# Side-chain variants of a minibinder against a VOC domain-containing protein

The site on this VOC domain-containing protein posed a problem of mixed chemistry. A binder had to accommodate an acidic helix along with neighboring strands that combined nonpolar side chains with charges of both signs.

Target sequence: MRIDLVTLVVADYDPAIDFFTEVLGFELVEDKPSLTNDGRPKRWVVVRPPGGGTGLLLARADGERQAAAVGDQTHGRVGFFLQVDDFDATYRRMVEAKVEFVKPPRTEPYGRVAVFRDLAGNPWDLLGPA

Starting 73-residue minibinder: SNLSPAEKKKVLRTAGMIKAYFASEKRKAKVGYRKIARVEGKDPAEMDAKYQEVKKKYDDLAAELDALVAKLV

In silico complex, binder last:
């Protein structure tokens, strides 16, 4: 048993796909037409880290309540934890891409950590080995 | 148009699904050609040109679809 997907609420599909694939190095593994529960067109969009594991369902906000959740999905808590093999290379690539880092890199007993905001503004931990 | 309100709603929904398909195919092409340039060392400008061909194809199809829908609803 595993968690297969976690939903990330986004403003638009395509800018979010670009952020995850081009900046964070995720793979676009699904992108296909779909329907809302009340039959309106949407897309089913899944990005995953290379090598597999839990993916993200990029869900376009539908209505005012979901639009308010864009960038604020966990109400200021870090809600996502991205483990990478090469922390310094990943951090440098993200800085060059103008990713906002709320907290600069630091070393903890469990390894390297920094806090960044995704395209929508949600806080994430970037994690790597010491 | 001779279509009922229900039929017009179905036409609009179907057209929306087709446009979602076009958008998905364009995005998959963009991501795919950029990956080929990065992973295989192909010329990024050449890969972008291949993507622009796919984009043009689906943009033209979307314009034709819009023209058809406008006649029906």

All structures and binding changes were predicted by a computational model rather than measured. Each trial was made from, and compared with, the current lead, meaning the best design up to that point. All mutations lay in the binder's first helix.

## The acidic helix and the strand prolines

Trial 1 introduced R34->K, and all told, the variant was predicted to bind more strongly. Both arginine and lysine packed against target E22 and formed a salt bridge with it, so the contacts did not explain the gain. This variant became the current lead.

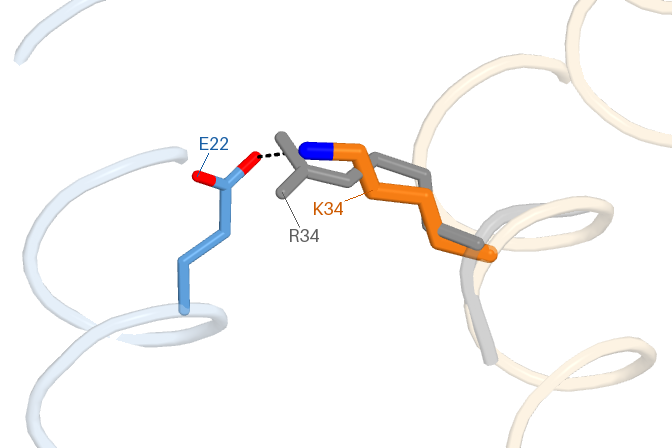
R34->K beside target E22, with the old side chain gray, the new one orange and the target blue. Only one of the repeated predictions is pictured each time, with dashes for its possible hydrogen bonds; the discussion ignores those that don't recur across predictions.

Trial 2 combined G16->L and Y21->V, and the modelled complex was far less favorable than the current lead's. Binder G16 had only grazed target P41, as Y21 had target P33. The variant could not be placed reliably. Leucine may have needed more room than glycine left, but the two effects were not separated.

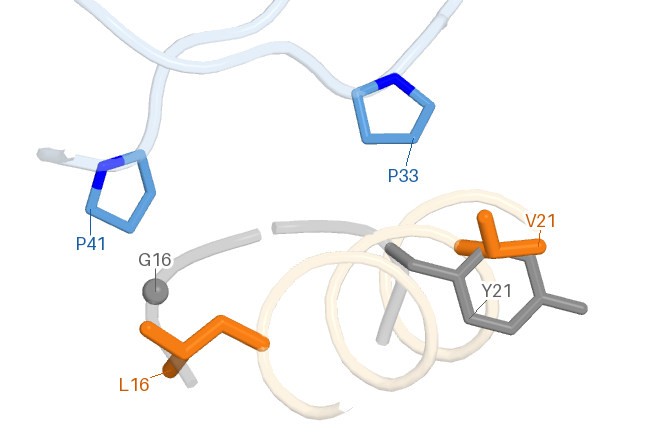
G16->L and Y21->V with target P33 and P41.

In trial 3, R27->A yielded a binder expected to grip far less firmly. The arginine had lain against target D14 and I17 and formed salt bridges with D14 and D18. Alanine offered neither that reach nor a polar group, which probably explained why no dependable pose emerged.

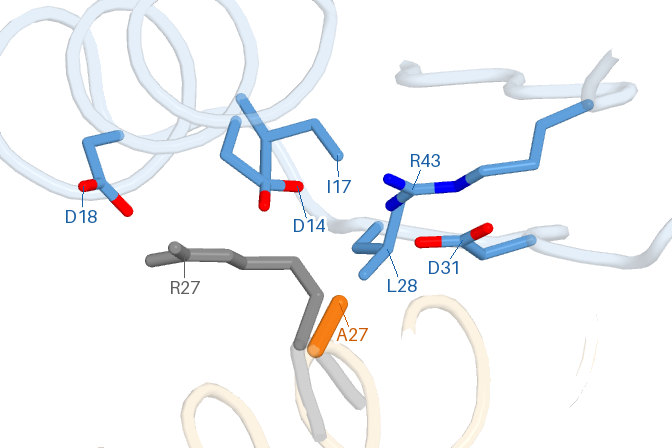
R27->A laid onto the earlier pose, with target residues including D14, I17 and D18.

Trial 4 paired R27->Q with V31->M, which seemed to hurt predicted binding severely. The pair removed the charge facing target D14 and D18 and lengthened the side chain resting on target L28. The binding geometry became uncertain, and neither mutation could be blamed alone.

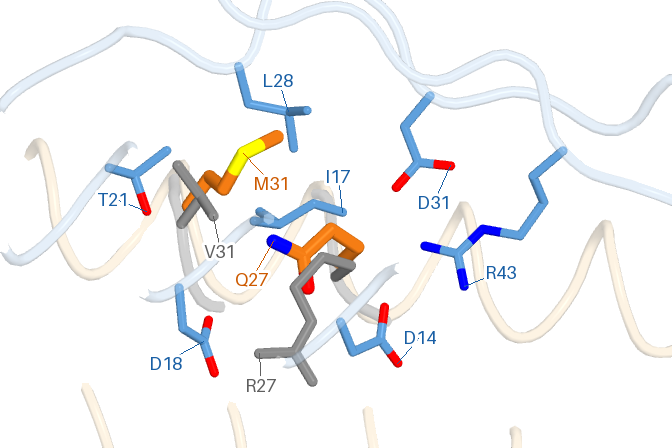
R27->Q and V31->M overlaid on the earlier pose, near target D14, I17, D18 and L28.

## The strand surface around target D31, P33 and L28

Trial 5 tested S24->V, and the prediction was greatly reduced binding. The serine had sat against target D31, hydrogen bonding to both D31 and R43. Valine, branched and lacking a hydroxyl, presumably could not satisfy these partners, and the variant had no convincing placement.

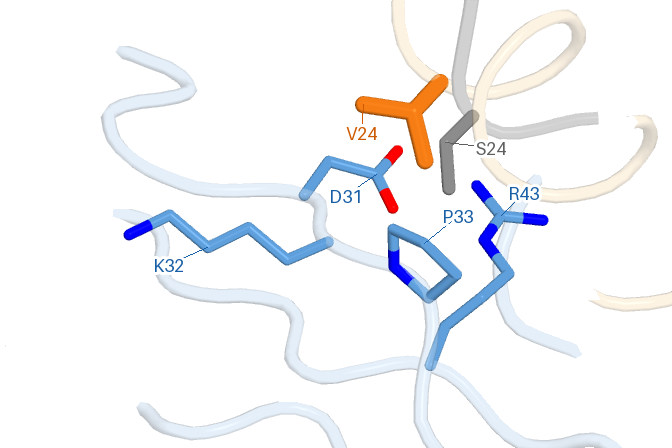
S24->V with target D31, K32, P33 and R43.

Trial 6 made A23->W, and overall the variant was computed to bind far more weakly. Alanine had packed against target R43, whereas tryptophan met target D31 and P33 in a shifted pose. Binder R13 lost a hydrogen bond to the backbone of target G39, and binder M17 lost its packing against target P33 and S34. The large ring apparently fitted only by displacing the helix.

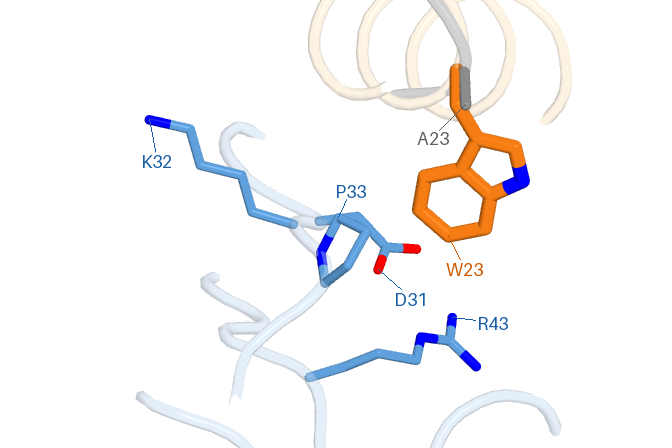
A23->W with target D31, K32, P33 and R43, the old binder laid onto the new pose.

In simulations for trial 7, the S24->R variant bound far less favorably than the current lead. No trustworthy pose was found. Although arginine could in principle pair with target D31, it was probably too long for the serine's place and may have repelled target R43. Together with the valine result, this suggested a need for a small hydrogen-bonding residue.

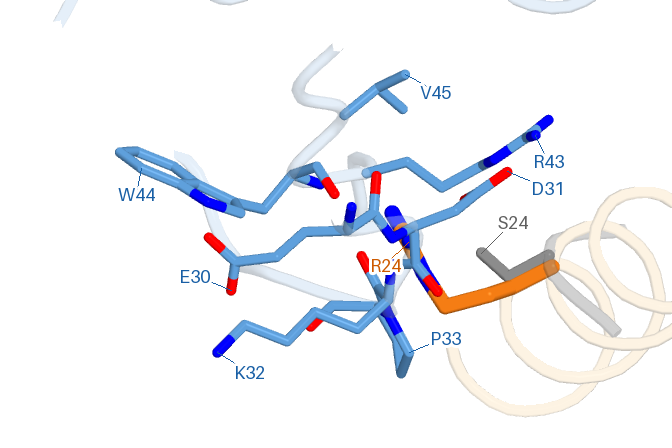
S24->R superposed on the earlier pose, among target residues including D31, K32, P33 and R43.

In trial 8, M17->Q produced a binder with a much weaker predicted grip. Methionine had spread across target P33, S34, L35 and P41, while the variant had no well-defined pose. Glutamine was similar in length, so its polar amide was the likely mismatch with this largely nonpolar patch.

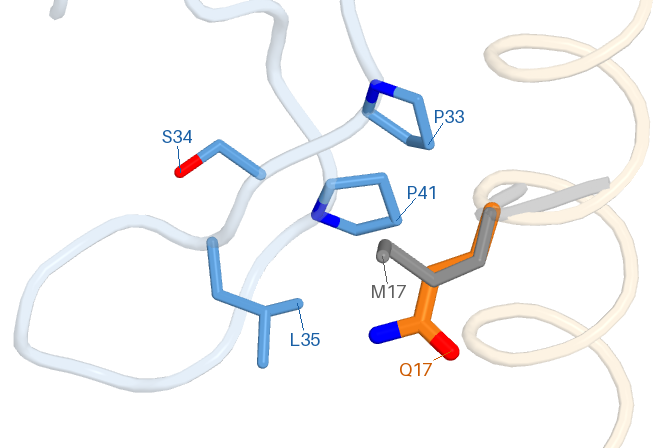
M17->Q laid onto the earlier pose, with target P33, S34, L35 and P41.

The mutation in trial 9, V31->I, appeared to harm modelled binding greatly. Valine had rested on target L28, and adding a single methylene left the binder without a reliable position. Tight spacing was a plausible cause, consistent with the methionine in trial 4, though the contacts did not establish it.

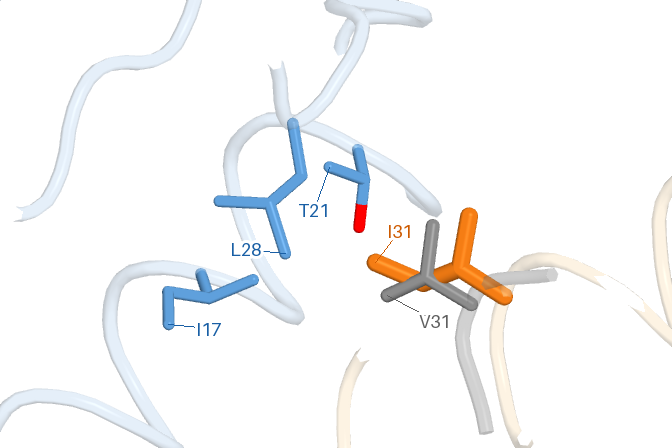
V31->I with target I17, T21 and L28.

## The periphery and the patch around target P33

Trial 10 examined K8->I, which was predicted to do essentially nothing to binding. Neither side chain made steady contact with the target, so exchanging a charge for a hydrocarbon presumably left the interface undisturbed. The mutation was not kept.

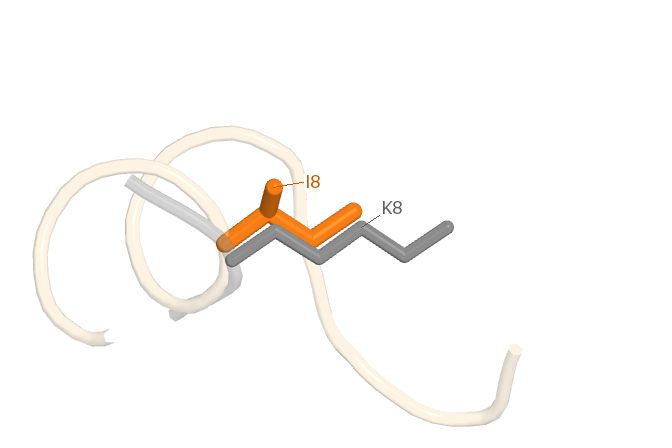
K8->I, with no target residue close enough to be drawn.

Trial 11 introduced Y21->G, and on balance the variant was expected to bind about as well as the current lead, which was retained. Tyrosine and glycine each only brushed target P33. The ring thus seemed dispensable, casting suspicion on G16->L in trial 2, although valine at binder position 21 was never tested alone.

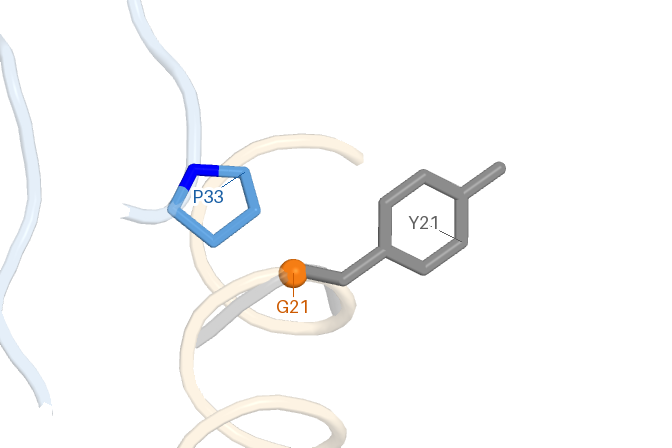
Y21->G beside target P33.

In the modelled complex of trial 12, the M17->Y variant bound more favorably than the current lead. Tyrosine kept the packing against target P33, S34 and L35 but gave up P41. Aromatic rings often sit well against proline, so a better fit may have outweighed the lost contact. Unlike glutamine, tyrosine also offered a broad nonpolar face. The mutation was carried forward with R34->K.

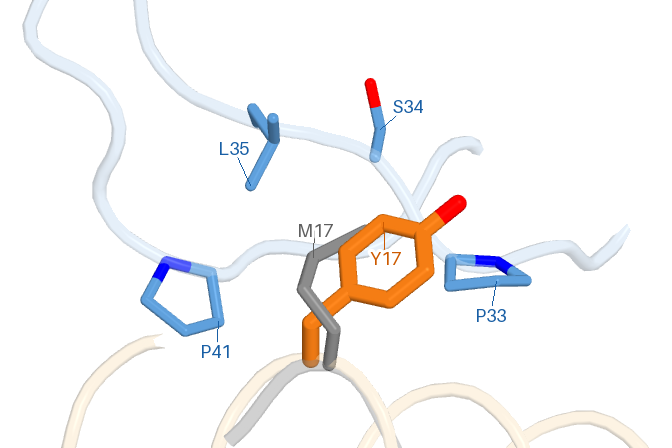
M17->Y with target P33, S34, L35 and P41.

## The acidic and basic flanks

In trial 13, G16->V with K35->N gave a binder predicted to hold the target far less firmly. Binder K35 had formed a salt bridge with target E27, which neutral asparagine could not reproduce, and valine added bulk where G16 had skimmed target P41. No credible pose remained, and either mutation could have been responsible.

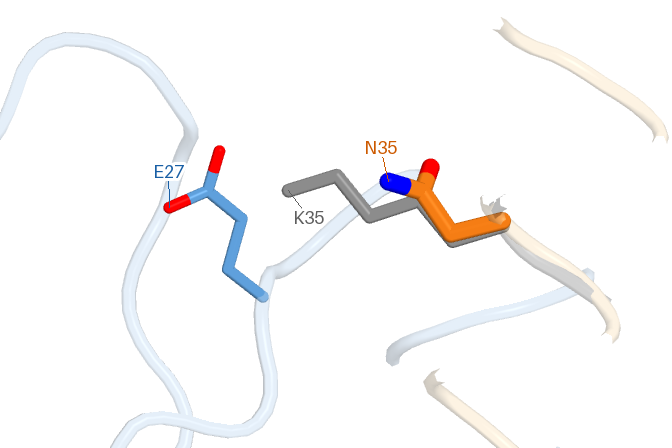
K35->N overlaid on the earlier pose, with target E27.

Trial 14 combined R13->L and R27->Q, which together helped predicted binding. Binder R13 had packed against target G39 and hydrogen bonded to the backbone of D38, but it lay near the like charge of target R40. Leucine instead packed against R40, plausibly relieving repulsion. Binder Q27 preserved the packing against target D14 and I17 and replaced the salt bridges with a hydrogen bond to D18. Elsewhere, binder V31 gained packing against target T21, as did binder K34 against target E22.

Both mutations entered the current lead, and neither could be credited alone. Glutamine's acceptance here pointed toward V31->M as the liability in trial 4, although the backgrounds differed.

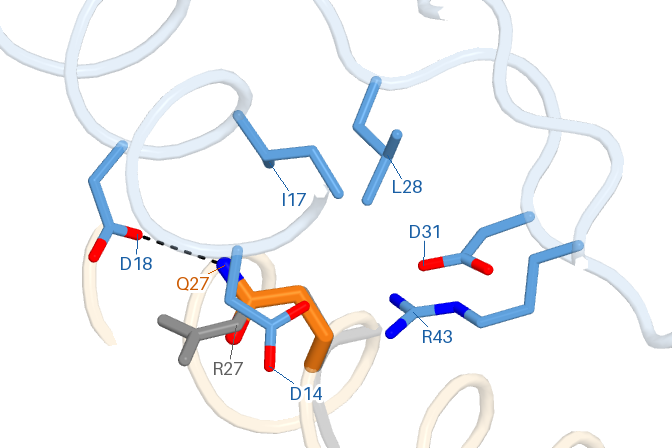
R27->Q with target residues including D14, I17 and D18.

Trial 15 tested A23->K, and the computed result was sharply reduced binding. The alanine had lain against target R43, and the variant could not be positioned with confidence. Charge repulsion may have contributed, but size was the simpler explanation, since neutral tryptophan had also fared badly.

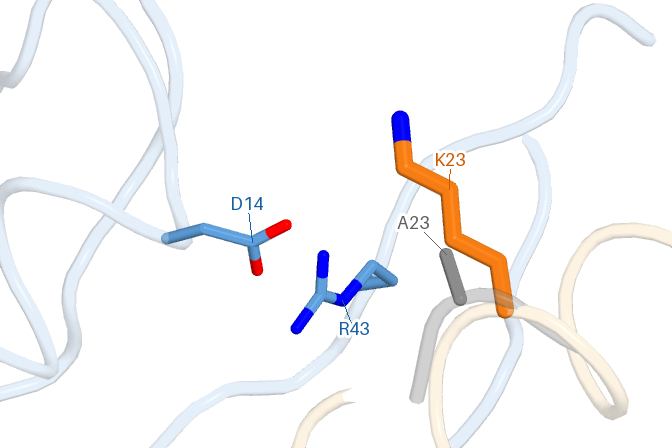
A23->K with target D14 and R43.

Trial 16 made L13->E, and all told, the variant was predicted to bind far more weakly. Leucine had packed against target R40. Glutamate might have paired with that arginine, yet no reliable pose emerged. Since leucine had also replaced a positive charge in an improved variant, nonpolar packing seemed to suit this position better than either charge.

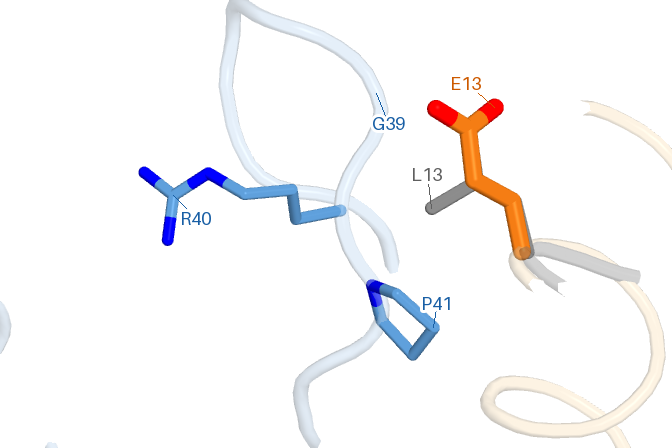
L13->E laid onto the earlier pose, with target G39, R40 and P41.

## The whole interface

The best design came from trial 14 and carried R13->L, M17->Y, R27->Q and R34->K. Its interface was modelled with confidence, and its predicted binding was far better than that of the starting design.

Final sequence: SNLSPAEKKKVLLTAGYIKAYFASEKQKAKVGYKKIARVEGKDPAEMDAKYQEVKKKYDDLAAELDALVAKLV

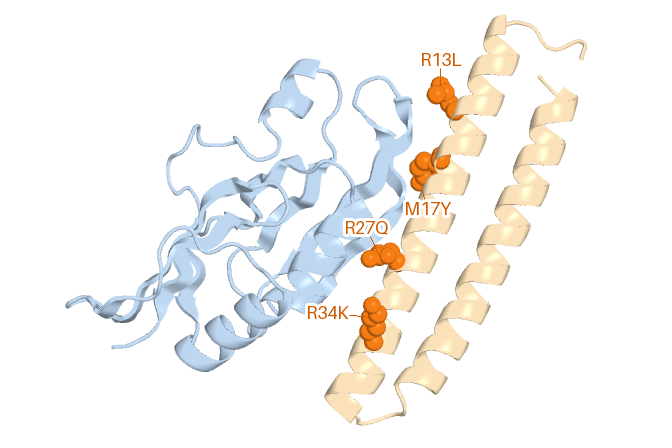
The final complex, with the target pale blue, the binder pale orange and side chains that differ from the start as orange spheres.

The predictions favored a binder helix whose chemistry changed along its length. At one end, they preferred nonpolar surface, with L13 against target R40, aromatic Y17 across target P33, S34 and L35, and A20 on target P33. In the middle, they favored small residues, with A23 against target R43 and S24 hydrogen bonding to target D31 and R43. Binder K28, never varied, bonded to the backbone of target D31.

Toward the acidic end, the favored design placed a long polar side chain at position 27 and a compact valine at 31, against target T21 and L28. Binder K30, K34 and K35 paired with target D18, E22 and E27, respectively, although the need for each charge was not tested in isolation.

Binder positions 8 and 21 each tolerated the single mutation tried there. The predictions argued against glutamate at 13, glutamine at 17, truncation to alanine at 27, and added bulk at 23, 24, 31 and, less certainly, 16.